Interviewer: What chemical problem does this site pose for a binder?

Designer: It asks for two things at once. The target, a phage protein, offers greasy side chains from helices, strands and loops, including an exposed aromatic ring. Between them lie charged groups and strand backbone that wants hydrogen-bonding partners. A binder has to cover the grease without stranding the polar groups. Everything here, structures and binding effects alike, is computed, not measured, so whether any of these designs really binds is unknown.

Interviewer: Here are the two chains, each numbered from its first residue.

Target: MTETTQNTDNLLDLTKITEPFDLATALHYMKENGEFIRCKNASNDFYMYRDVQKRPVVINGRRQFKDVETVWAFNQWGGTTTTINVTDLFNQEFYIMKFDAEGNPNWADPSSEHRE

Starting binder: EHFIFNVKYKGKPTFALAISPDEDDNKEWRVYVIDYKNGKIYEIRAKSEKELEEKVIKLMEKLQ

A model of the two together, with the target as the first chain:
């Protein structure tokens, strides 16, 4: 019998997630917890956010409002895009994106624990 | 259940990837490559993320 969890139901302690993780884990964090996910590699440093907005769509000639998912990417210079380089999704190290008390992204080295 | 990522390959933003965040049987990846230029959707299956990337890139190179 493997003891992998104790009295926890979907608890996610972000302070304990200090190691990078893979794409499957990143997708779970974005879906289940609404986390901002940072990708830092040799070429790029950015974070992603899954946004769900009601948008008008036309179905059978009638306008309806449907939930539309969009993944936004944000870089350290204030740029935003909904188009991600395909090679930045696969075989990458992902981190939980950290923000300061005012909500500004903290671009410090993701392995650093000193951030206030 | 699928995230839709609008992606670019070699600077051309003509594709999307539909990727499931749910783990499948035997950790098999199942993604859909949507080619906006030809309007077709391709299914790719892979047993590892490395294999998945290789197949996705090979397909995109073939398509563009």
């Amino acid at each position: 019998m493997t003891e992998t969890t104790q009295n926890t139901d979907n608890l996610l302690d972000l302070t304990k997630i200090t190691e990078p993780f893979d794409l499957a884990t990143a997708l779970h964090y974005m879906k289940e917890n609404g986390e901002f996910i940072r990708c830092k590699n040799a070429s790029n440093d950015f974070y992603m956010y899954r946004d769900v907005q009601k948008r008008p769509v036309v179905i059978n000639g009638r306008r309806q409002f449907k939930d539309v998912e969009t993944v936004w990417a944000f870089n350290q210079w204030g740029g935003t895009t909904t188009t991600i380089n395909v090679t930045d999704l696969f075989n990458q190290e992902f981190y939980i994106m950290k923000f300061d008390a005012e909500g500004n992204p903290n671009w410090a080295d993701p392995s650093s624990e000193h951030r206030e | 259940e699928h995230f839709i990522f609008n992606v670019k390959y070699k600077g051309k933003p003509t594709f999307a990837l539909a990727i499931s965040p749910d783990e499948d049987d035997n950790k098999e990846w199942r993604v859909y490559v949507i080619d906006y230029k030809n309007g077709k959707i391709y299914e790719i299956r892979a047993k590892s993320e490395k294999e998945l990337e290789e197949k996705v890139i090979k397909l995109m190179e073939k398509l563009q």

The starting binder is the first parent, and each round tests substitutions on the current parent. The first pairs F5A, on the binder's first strand, with W29L, on its third. What happens?

Designer: The pair is predicted to be very harmful, so the parent stays. In the parent, binder Phe5 covers the target's Leu27, Val71, Ile84 and Leu89, while binder Trp29 covers Leu23 and Ala24. With both cut down, the model finds no placement it trusts, so there are no new contacts to read. The likely reason is lost nonpolar bulk, though the round can't say which residue matters more.

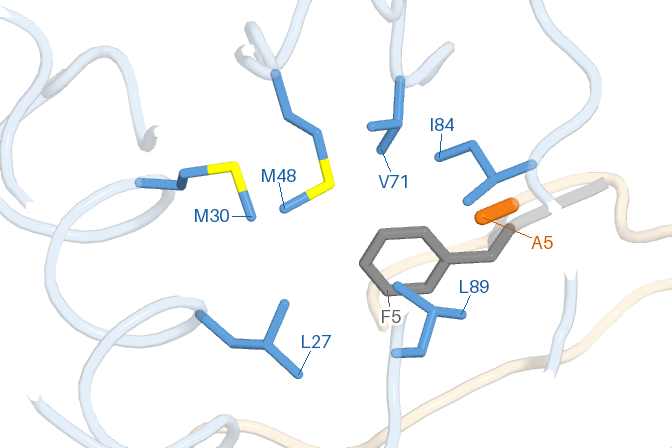
F5A in close-up, with the old side chain gray, the new one orange, and target residues including Leu27, Val71, Ile84 and Leu89 blue. These views use one predicted model apiece and draw its polar contacts as dashes; the text counts only contacts that most of the models share.

Interviewer: The next round brings N6Y on the first strand, plus L17Q and I19W on the second.

Designer: This trio is much less likely to bind, by the model, and is dropped. Binder Asn6 pairs backbone to backbone with the target's Ile84, Leu17 rests on Phe90, and Ile19 meets Leu27. Once again the altered binder has no reliable placement. Polar Gln17 is probably a poorer partner for the Phe90 ring than leucine, but the three changes can't be separated.

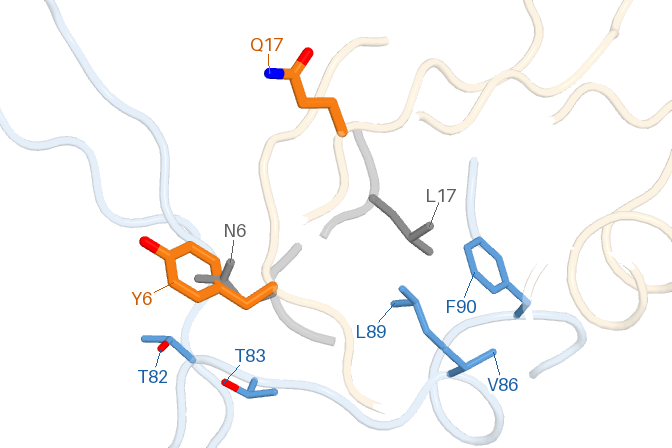
N6Y and L17Q in close-up, with target residues including Thr83, Leu89 and Phe90.

Interviewer: Position 6 again, now as N6P, together with A16N on the second strand.

Designer: This pair is predicted to be helpful, and both substitutions enter the parent. Pro6 keeps the backbone pairing with the target's Ile84 and adds contact with Thr70 and Trp72. Residue 16 has no lasting target contact before or after. Nearby, binder Phe3 reaches Glu69 and Val71, and Ile4 gains backbone pairing with Glu69. In exchange, Phe5 loses Ile84 and Ile19 loses Leu27. Proline's nonpolar ring probably suits Trp72, though A16N isn't tested apart from it.

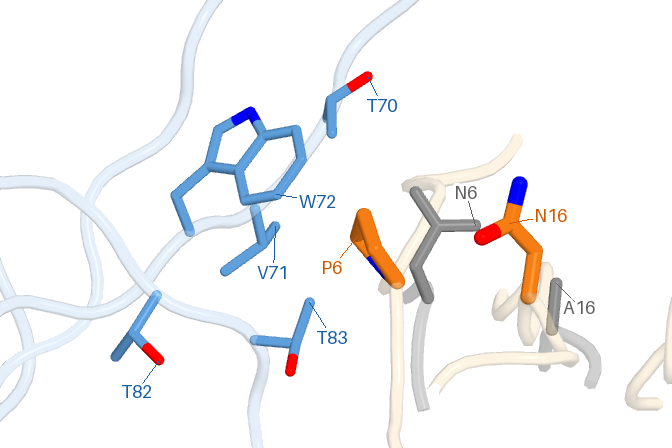
N6P and A16N in close-up, with target residues including Thr70, Val71 and Trp72.

Interviewer: Now three at once: E1S in the opening loop, F3M on the first strand and P21Y at the second strand.

Designer: The trio is predicted to be helpful and becomes part of the parent. Glu1 sits near the target's Glu69, so two negative charges face each other; Ser1 instead hydrogen-bonds with both Lys31 and Glu69. Met3 keeps Phe3's contacts with Leu27, Met30, Lys31, Arg50 and Val71, losing only Glu69. Tyr21 trades proline's contacts with Leu27 and Lys31 for Ala24. There is a cost, as binder Asp22 gives up its salt bridge with Lys31. Relief of the charge clash may contribute, but no single change can take the credit.

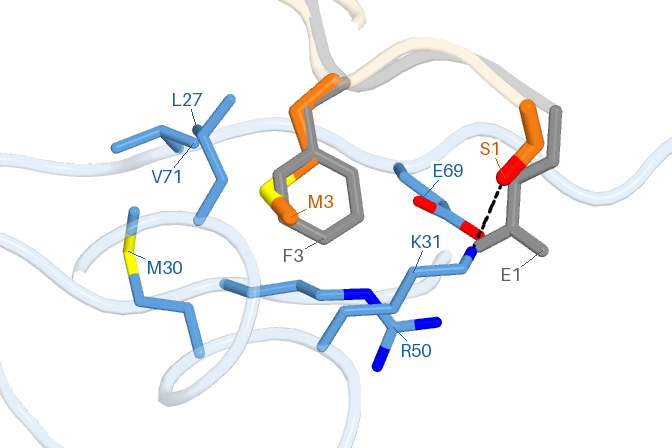
F3M and E1S in close-up, with target residues including Lys31, Arg50 and Glu69.

Interviewer: With those in place, the next substitutions are F5M and Y21H.

Designer: They are predicted to be harmless, with no real gain, so Phe5 and Tyr21 stay. Met5 still covers Val71 and Leu89 and regains Ile84, but gives up Leu27 and Met48. His21 holds on to Ala24 just as Tyr21 does. Methionine is also large and nonpolar, which probably explains why it can stand in for phenylalanine here.

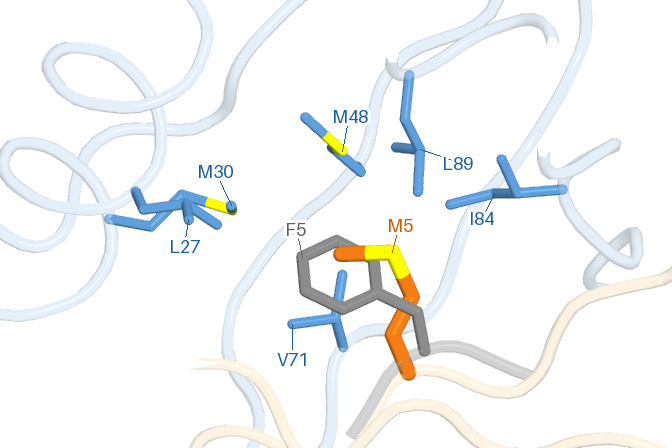
F5M in close-up, with target residues including Leu27, Met48, Val71, Ile84 and Leu89.

Interviewer: Next come two loop positions, S1F and K8N.

Designer: Together they are less likely to bind, by the model, and the parent is unchanged. Phe1 finds no steady place on the target, so Ser1's hydrogen bonds with Lys31 and Glu69 disappear. Asn8 keeps Lys8's backbone pairing with Ile84 and Val86 and its contact with Asn85, and now hydrogen-bonds to Thr83. Since position 8 loses little, the harm more plausibly comes from putting a greasy ring in a charged neighborhood.

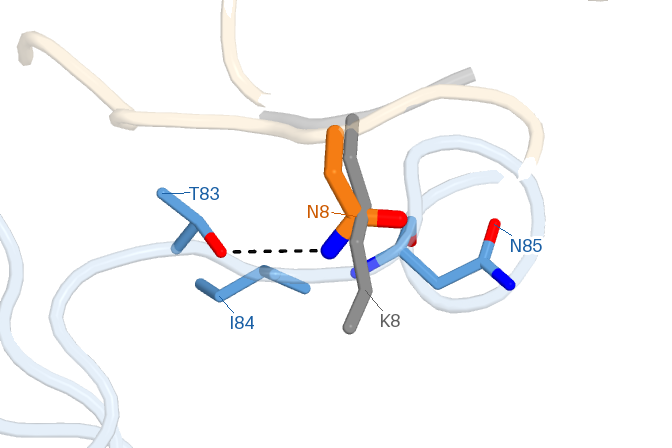
K8N in close-up, with the target's Thr83, Ile84 and Asn85.

Interviewer: The second strand returns with L17I and I19A.

Designer: This pair is predicted to be harmful and isn't kept. Ile17 still rests on the target's Phe90. Ile19 makes only slight contact with Leu27, Leu89 and Phe90 in the parent, and Ala19 keeps just a trace of Leu27. Binder Glu49, on the helix, also swings from Phe90 and Asn91 to the backbone of Leu23, close to the like-charged Asp22. The smaller alanine probably leaves the greasy surface less well covered.

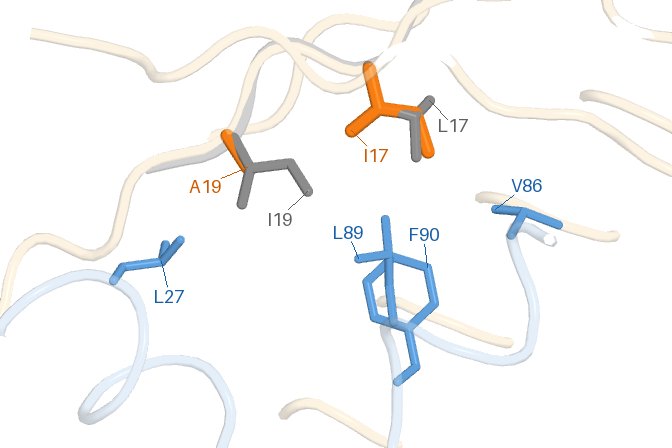
L17I and I19A in close-up, with target residues including Leu27, Leu89 and Phe90.

Interviewer: What about two conservative swaps, I4V on the first strand and V56M on the helix?

Designer: They are predicted to be harmless, and the parent stands. Val4 keeps the backbone pairing with the target's Glu69 and Val71, and Met56 still covers Phe90, as Val56 does. Glu49 makes the same swing toward Leu23 and Asp22 as in the previous round, so that shift alone needn't be costly. Both replacements stay nonpolar, which likely explains the tolerance.

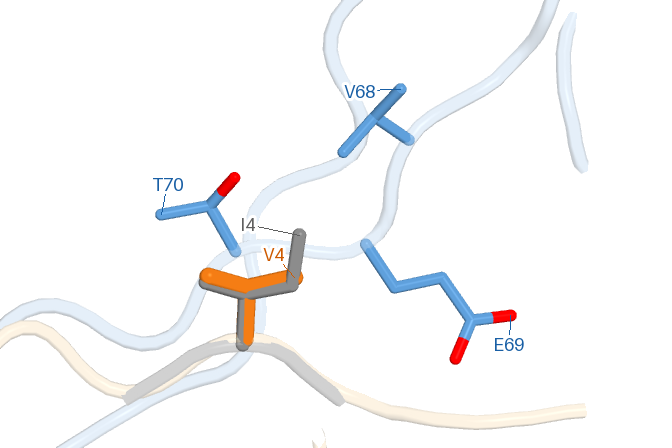
I4V in close-up, with the target's Val68, Glu69 and Thr70.

Interviewer: Then K8S and T14N in loops, with E53F on the helix.

Designer: The model sees no meaningful difference: the trio is harmless, and none of it is carried forward. Ser8 keeps the backbone pairing with Ile84 and Val86 but loses Lys8's side-chain contact with Thr83 and Asn85. Position 14 has no lasting target contact either way. Phe53 gives up Glu53's hydrogen bond to Asn91, stays on Phe90 and adds Thr87. Glu49 loses Asn91 and Val56 loses Phe90. Gains and losses may simply cancel.

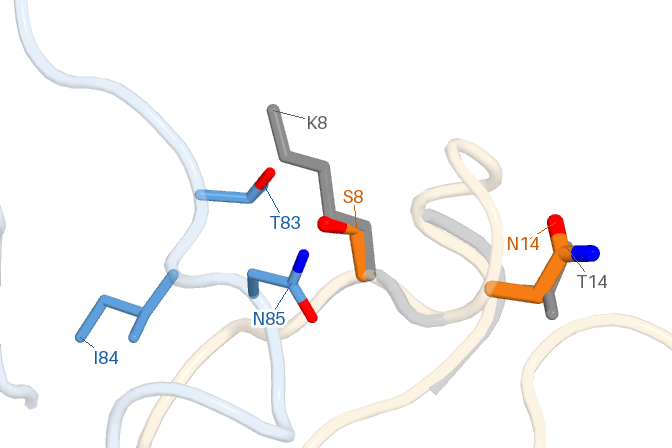
K8S and T14N in close-up, with the target's Thr83, Ile84 and Asn85.

Interviewer: Lys8 is tested again as K8M, while E49K reverses a charge on the helix.

Designer: That combination is predicted to be harmful, so both originals remain. Met8 keeps the backbone pairing and Thr83 but loses Asn85. Glu49 covers the target's Phe90 and Asn91 and hydrogen-bonds to Asn91's backbone; Lys49 keeps only Phe90, bonding to its backbone instead. Binder Met3 also loses Lys31. These contacts don't single out a cause.

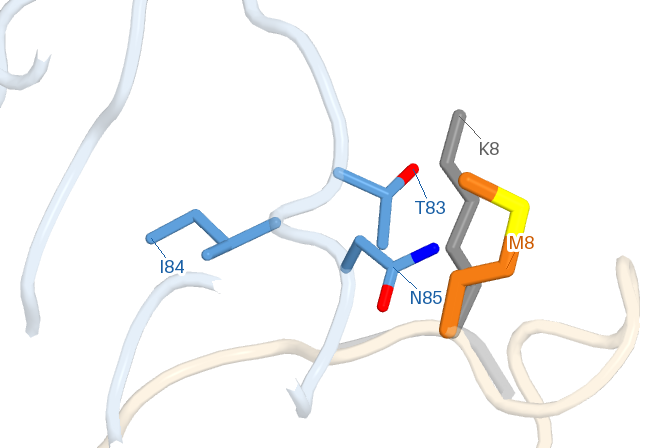
K8M in close-up, with the target's Thr83, Ile84 and Asn85.

Interviewer: The next three are I4M, K8P and E49Y.

Designer: They are much less likely to bind, by the model, and are rejected. The parent's Ile4 and Lys8 both pair through their backbones, with Glu69 and Val71 and with Ile84 and Val86, while Glu49 holds Phe90 and Asn91. No dependable placement emerges for the new version, so its contacts are unknown. Proline has no backbone hydrogen to donate, which may hurt at position 8, but that remains a guess with three changes together.

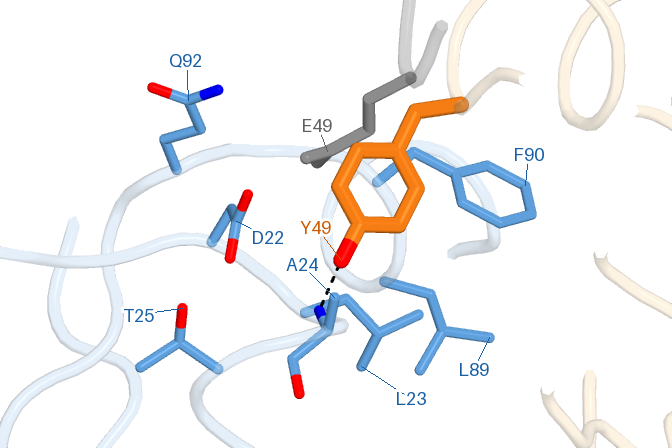
E49Y in close-up, with target residues including Asp22, Leu23, Phe90 and Gln92.

Interviewer: H2S in the opening loop and E49N on the helix come next.

Designer: The pair is predicted to be harmful, and the parent holds. Residue 2 only grazes the target's Glu69 in both versions. Asn49 hydrogen-bonds to Phe90's backbone, and its own backbone bonds to Asn91, but Glu49's packing on those two residues is gone. Met3 loses Met30 and Lys31 while regaining Glu69. The shorter asparagine probably covers Phe90 less well.

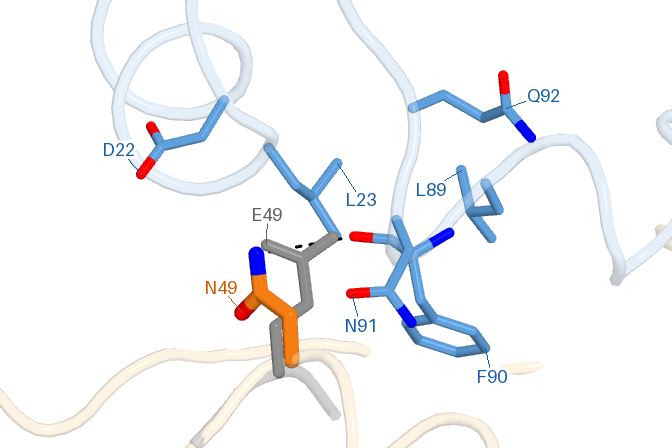
E49N in close-up, with target residues including Leu23, Phe90 and Asn91.

Interviewer: Position 49 becomes aromatic with E49F, alongside Y9M in a loop.

Designer: This one is predicted to be very harmful and goes no further. Met9 still meets the target's Val86, as Tyr9 does. Phe49, however, leaves Phe90 and Asn91 for Leu23 and Gln92, and binder Glu53 loses its hydrogen bond to Asn91. Phenylalanine's side chain can't replace glutamate's hydrogen bond, a likely part of the damage, though Y9M isn't ruled out.

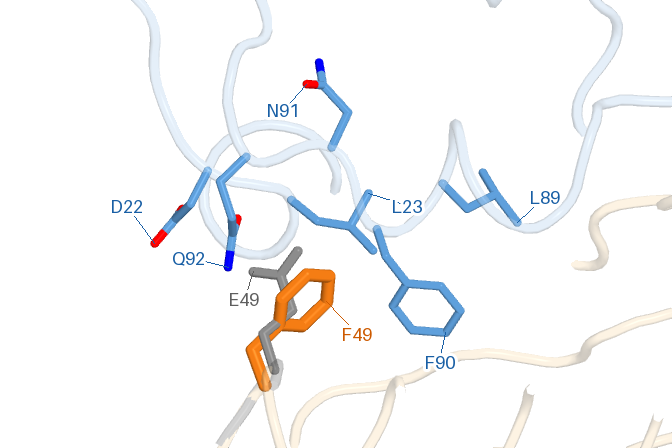
E49F in close-up, with target residues including Leu23, Phe90, Asn91 and Gln92.

Interviewer: H2N, E49T and E53L follow.

Designer: As a set they are less likely to bind, by the model, so the parent keeps His2, Glu49 and Glu53. Asn2 still only brushes Glu69. Thr49 touches Leu23 and hydrogen-bonds to Asn91 but no longer covers Phe90. Leu53 swaps Glu53's hydrogen bond to Asn91 for contact with Thr87, and stays on Phe90, which Val56 loses. Threonine's smaller size may weaken the cover over that ring.

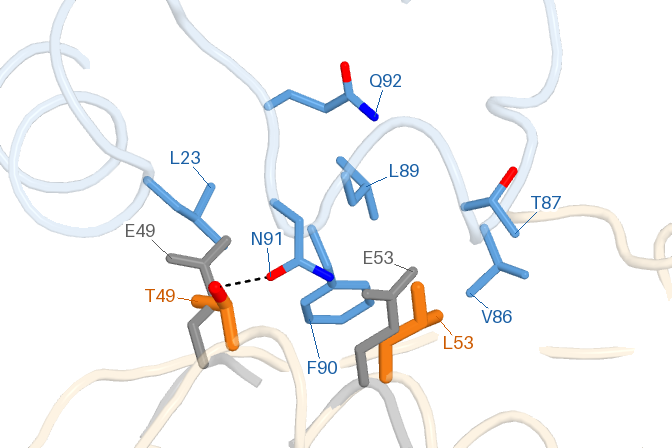
E49T and E53L in close-up, with target residues including Leu23, Thr87, Phe90 and Asn91.

Interviewer: E53L reappears, this time with H2F and K8S.

Designer: Here the outcome is level with the parent: predicted to be harmless, and not adopted. Phe2 adds nothing beyond His2's faint touch on Glu69. Ser8 keeps the backbone pairing but loses Thr83 and Asn85. Leu53 stays on Phe90 without the hydrogen bond to Asn91, while Glu49 and Val56 both let go of Phe90. Leucine's nonpolar side chain probably offsets some of what is lost.

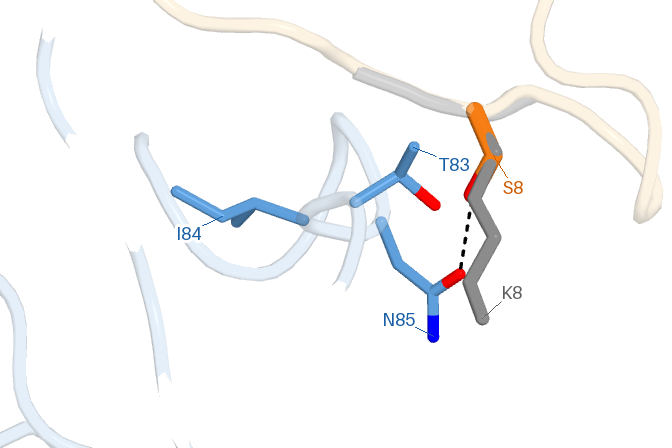
K8S in close-up, with the target's Thr83, Ile84 and Asn85.

Interviewer: Now two helix substitutions together, E53F and V56I.

Designer: The pair is predicted to be helpful, and both join the parent. Phe53 covers Thr87 and Phe90 in place of Glu53's contact with Phe90 and hydrogen bond to Asn91. Ile56 stays on Phe90, as Val56 does. Binder Glu23 gains a hydrogen bond to the target's His28, while Met3 loses Lys31 and Glu49 loses its packing on Asn91. More nonpolar surface around Phe90 likely helps, but E53F was neutral in other company, so it can't take the credit alone.

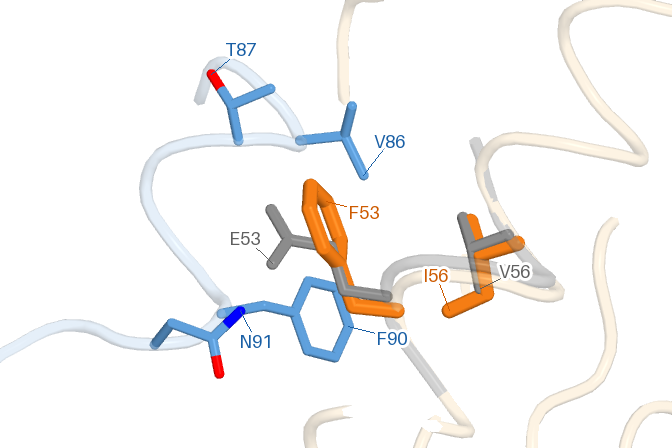
E53F and V56I in close-up, with the target's Val86, Thr87, Phe90 and Asn91.

Interviewer: On that parent, the round is M3F, K8L and F53Y.

Designer: The trio is predicted to be harmful and is set aside. Phe3 regains Lys31 but loses Glu69, keeping Met3's other contacts. Leu8 matches Lys8's contacts, and Tyr53 still covers Thr87 and Phe90. With so little changed, the contacts don't explain the drop.

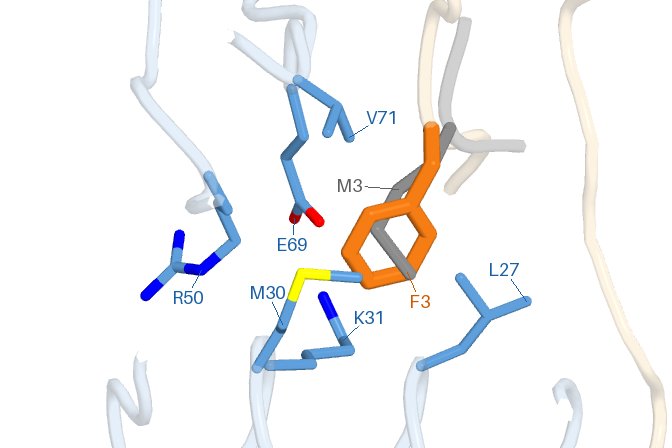
M3F in close-up, with target residues including Met30, Lys31, Arg50 and Glu69.

Interviewer: And I4V with L52Y?

Designer: Less likely to bind, by the model, so Ile4 and Leu52 stay. Val4 keeps the backbone pairing with Glu69 and Val71, whereas Tyr52 loses Leu52's contact with Phe90 and finds no steady replacement. Since I4V was harmless in an earlier pairing, L52Y is the likelier source of harm, though the parent was different then.

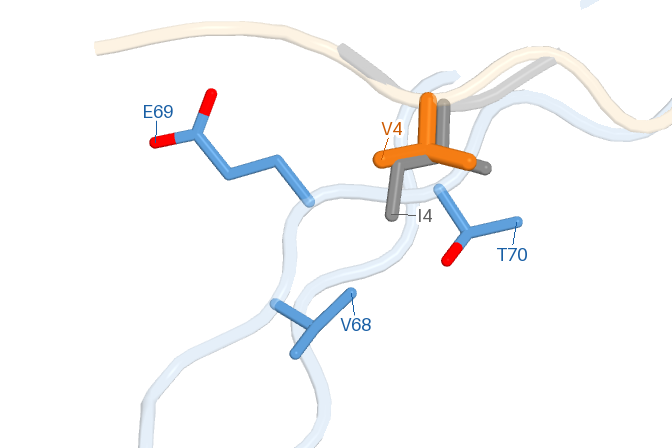
I4V in close-up, with the target's Val68, Glu69 and Thr70.

Interviewer: Where does that leave the design?

Designer: The overall best is the parent carrying E1S, F3M, N6P, A16N, P21Y, E53F and V56I. It is much more likely to bind than the starting binder, by the model, and its modelled placement is confident.

Final binder: SHMIFPVKYKGKPTFNLAISYDEDDNKEWRVYVIDYKNGKIYEIRAKSEKELFEKIIKLMEKLQ

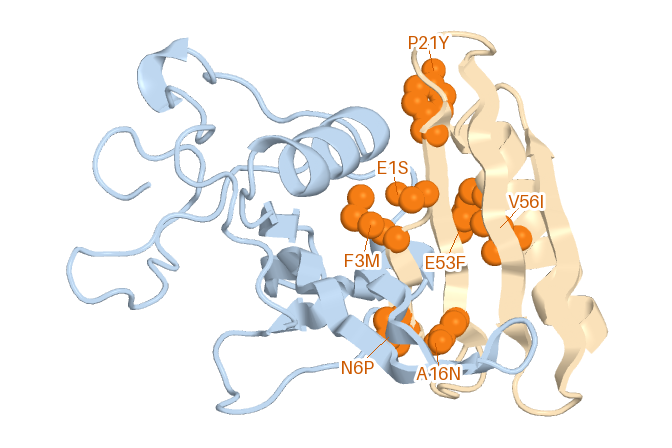
The whole final complex, with the target pale blue, the binder pale orange, and side chains that differ from the start shown as orange spheres.

Interviewer: So what does this target want from a binder?

Designer: The predictions favor a nonpolar first strand whose backbone pairs with the target. Position 5 needs a large nonpolar side chain: phenylalanine or methionine serves, while alanine appears only in a very harmful pair. Methionine at 3 and proline at 6 belong to helpful rounds. At position 4, isoleucine or valine keeps the pairing with Glu69 and Val71.

Around Phe90, the predictions favor leucine at 17 and 52, phenylalanine at 53, and isoleucine at 56. Glutamate at 49 is worth keeping: lysine, tyrosine, asparagine, phenylalanine and threonine all sit in harmful rounds, though never alone. Trp29 over Leu23 and Ala24 also looks worth keeping, on thinner evidence.

Near Lys31 and Glu69, a small polar residue such as Ser1 fits better than a bulky ring or a negative charge beside Glu69. At position 8, lysine is the safe choice and serine is tolerated; asparagine, methionine, proline and leucine appear only in harmful company. The things to avoid are shrinking the nonpolar contacts, placing polar groups against Phe90, and trading away Glu49. Because most substitutions were tested in groups, these are leanings to test, not rules.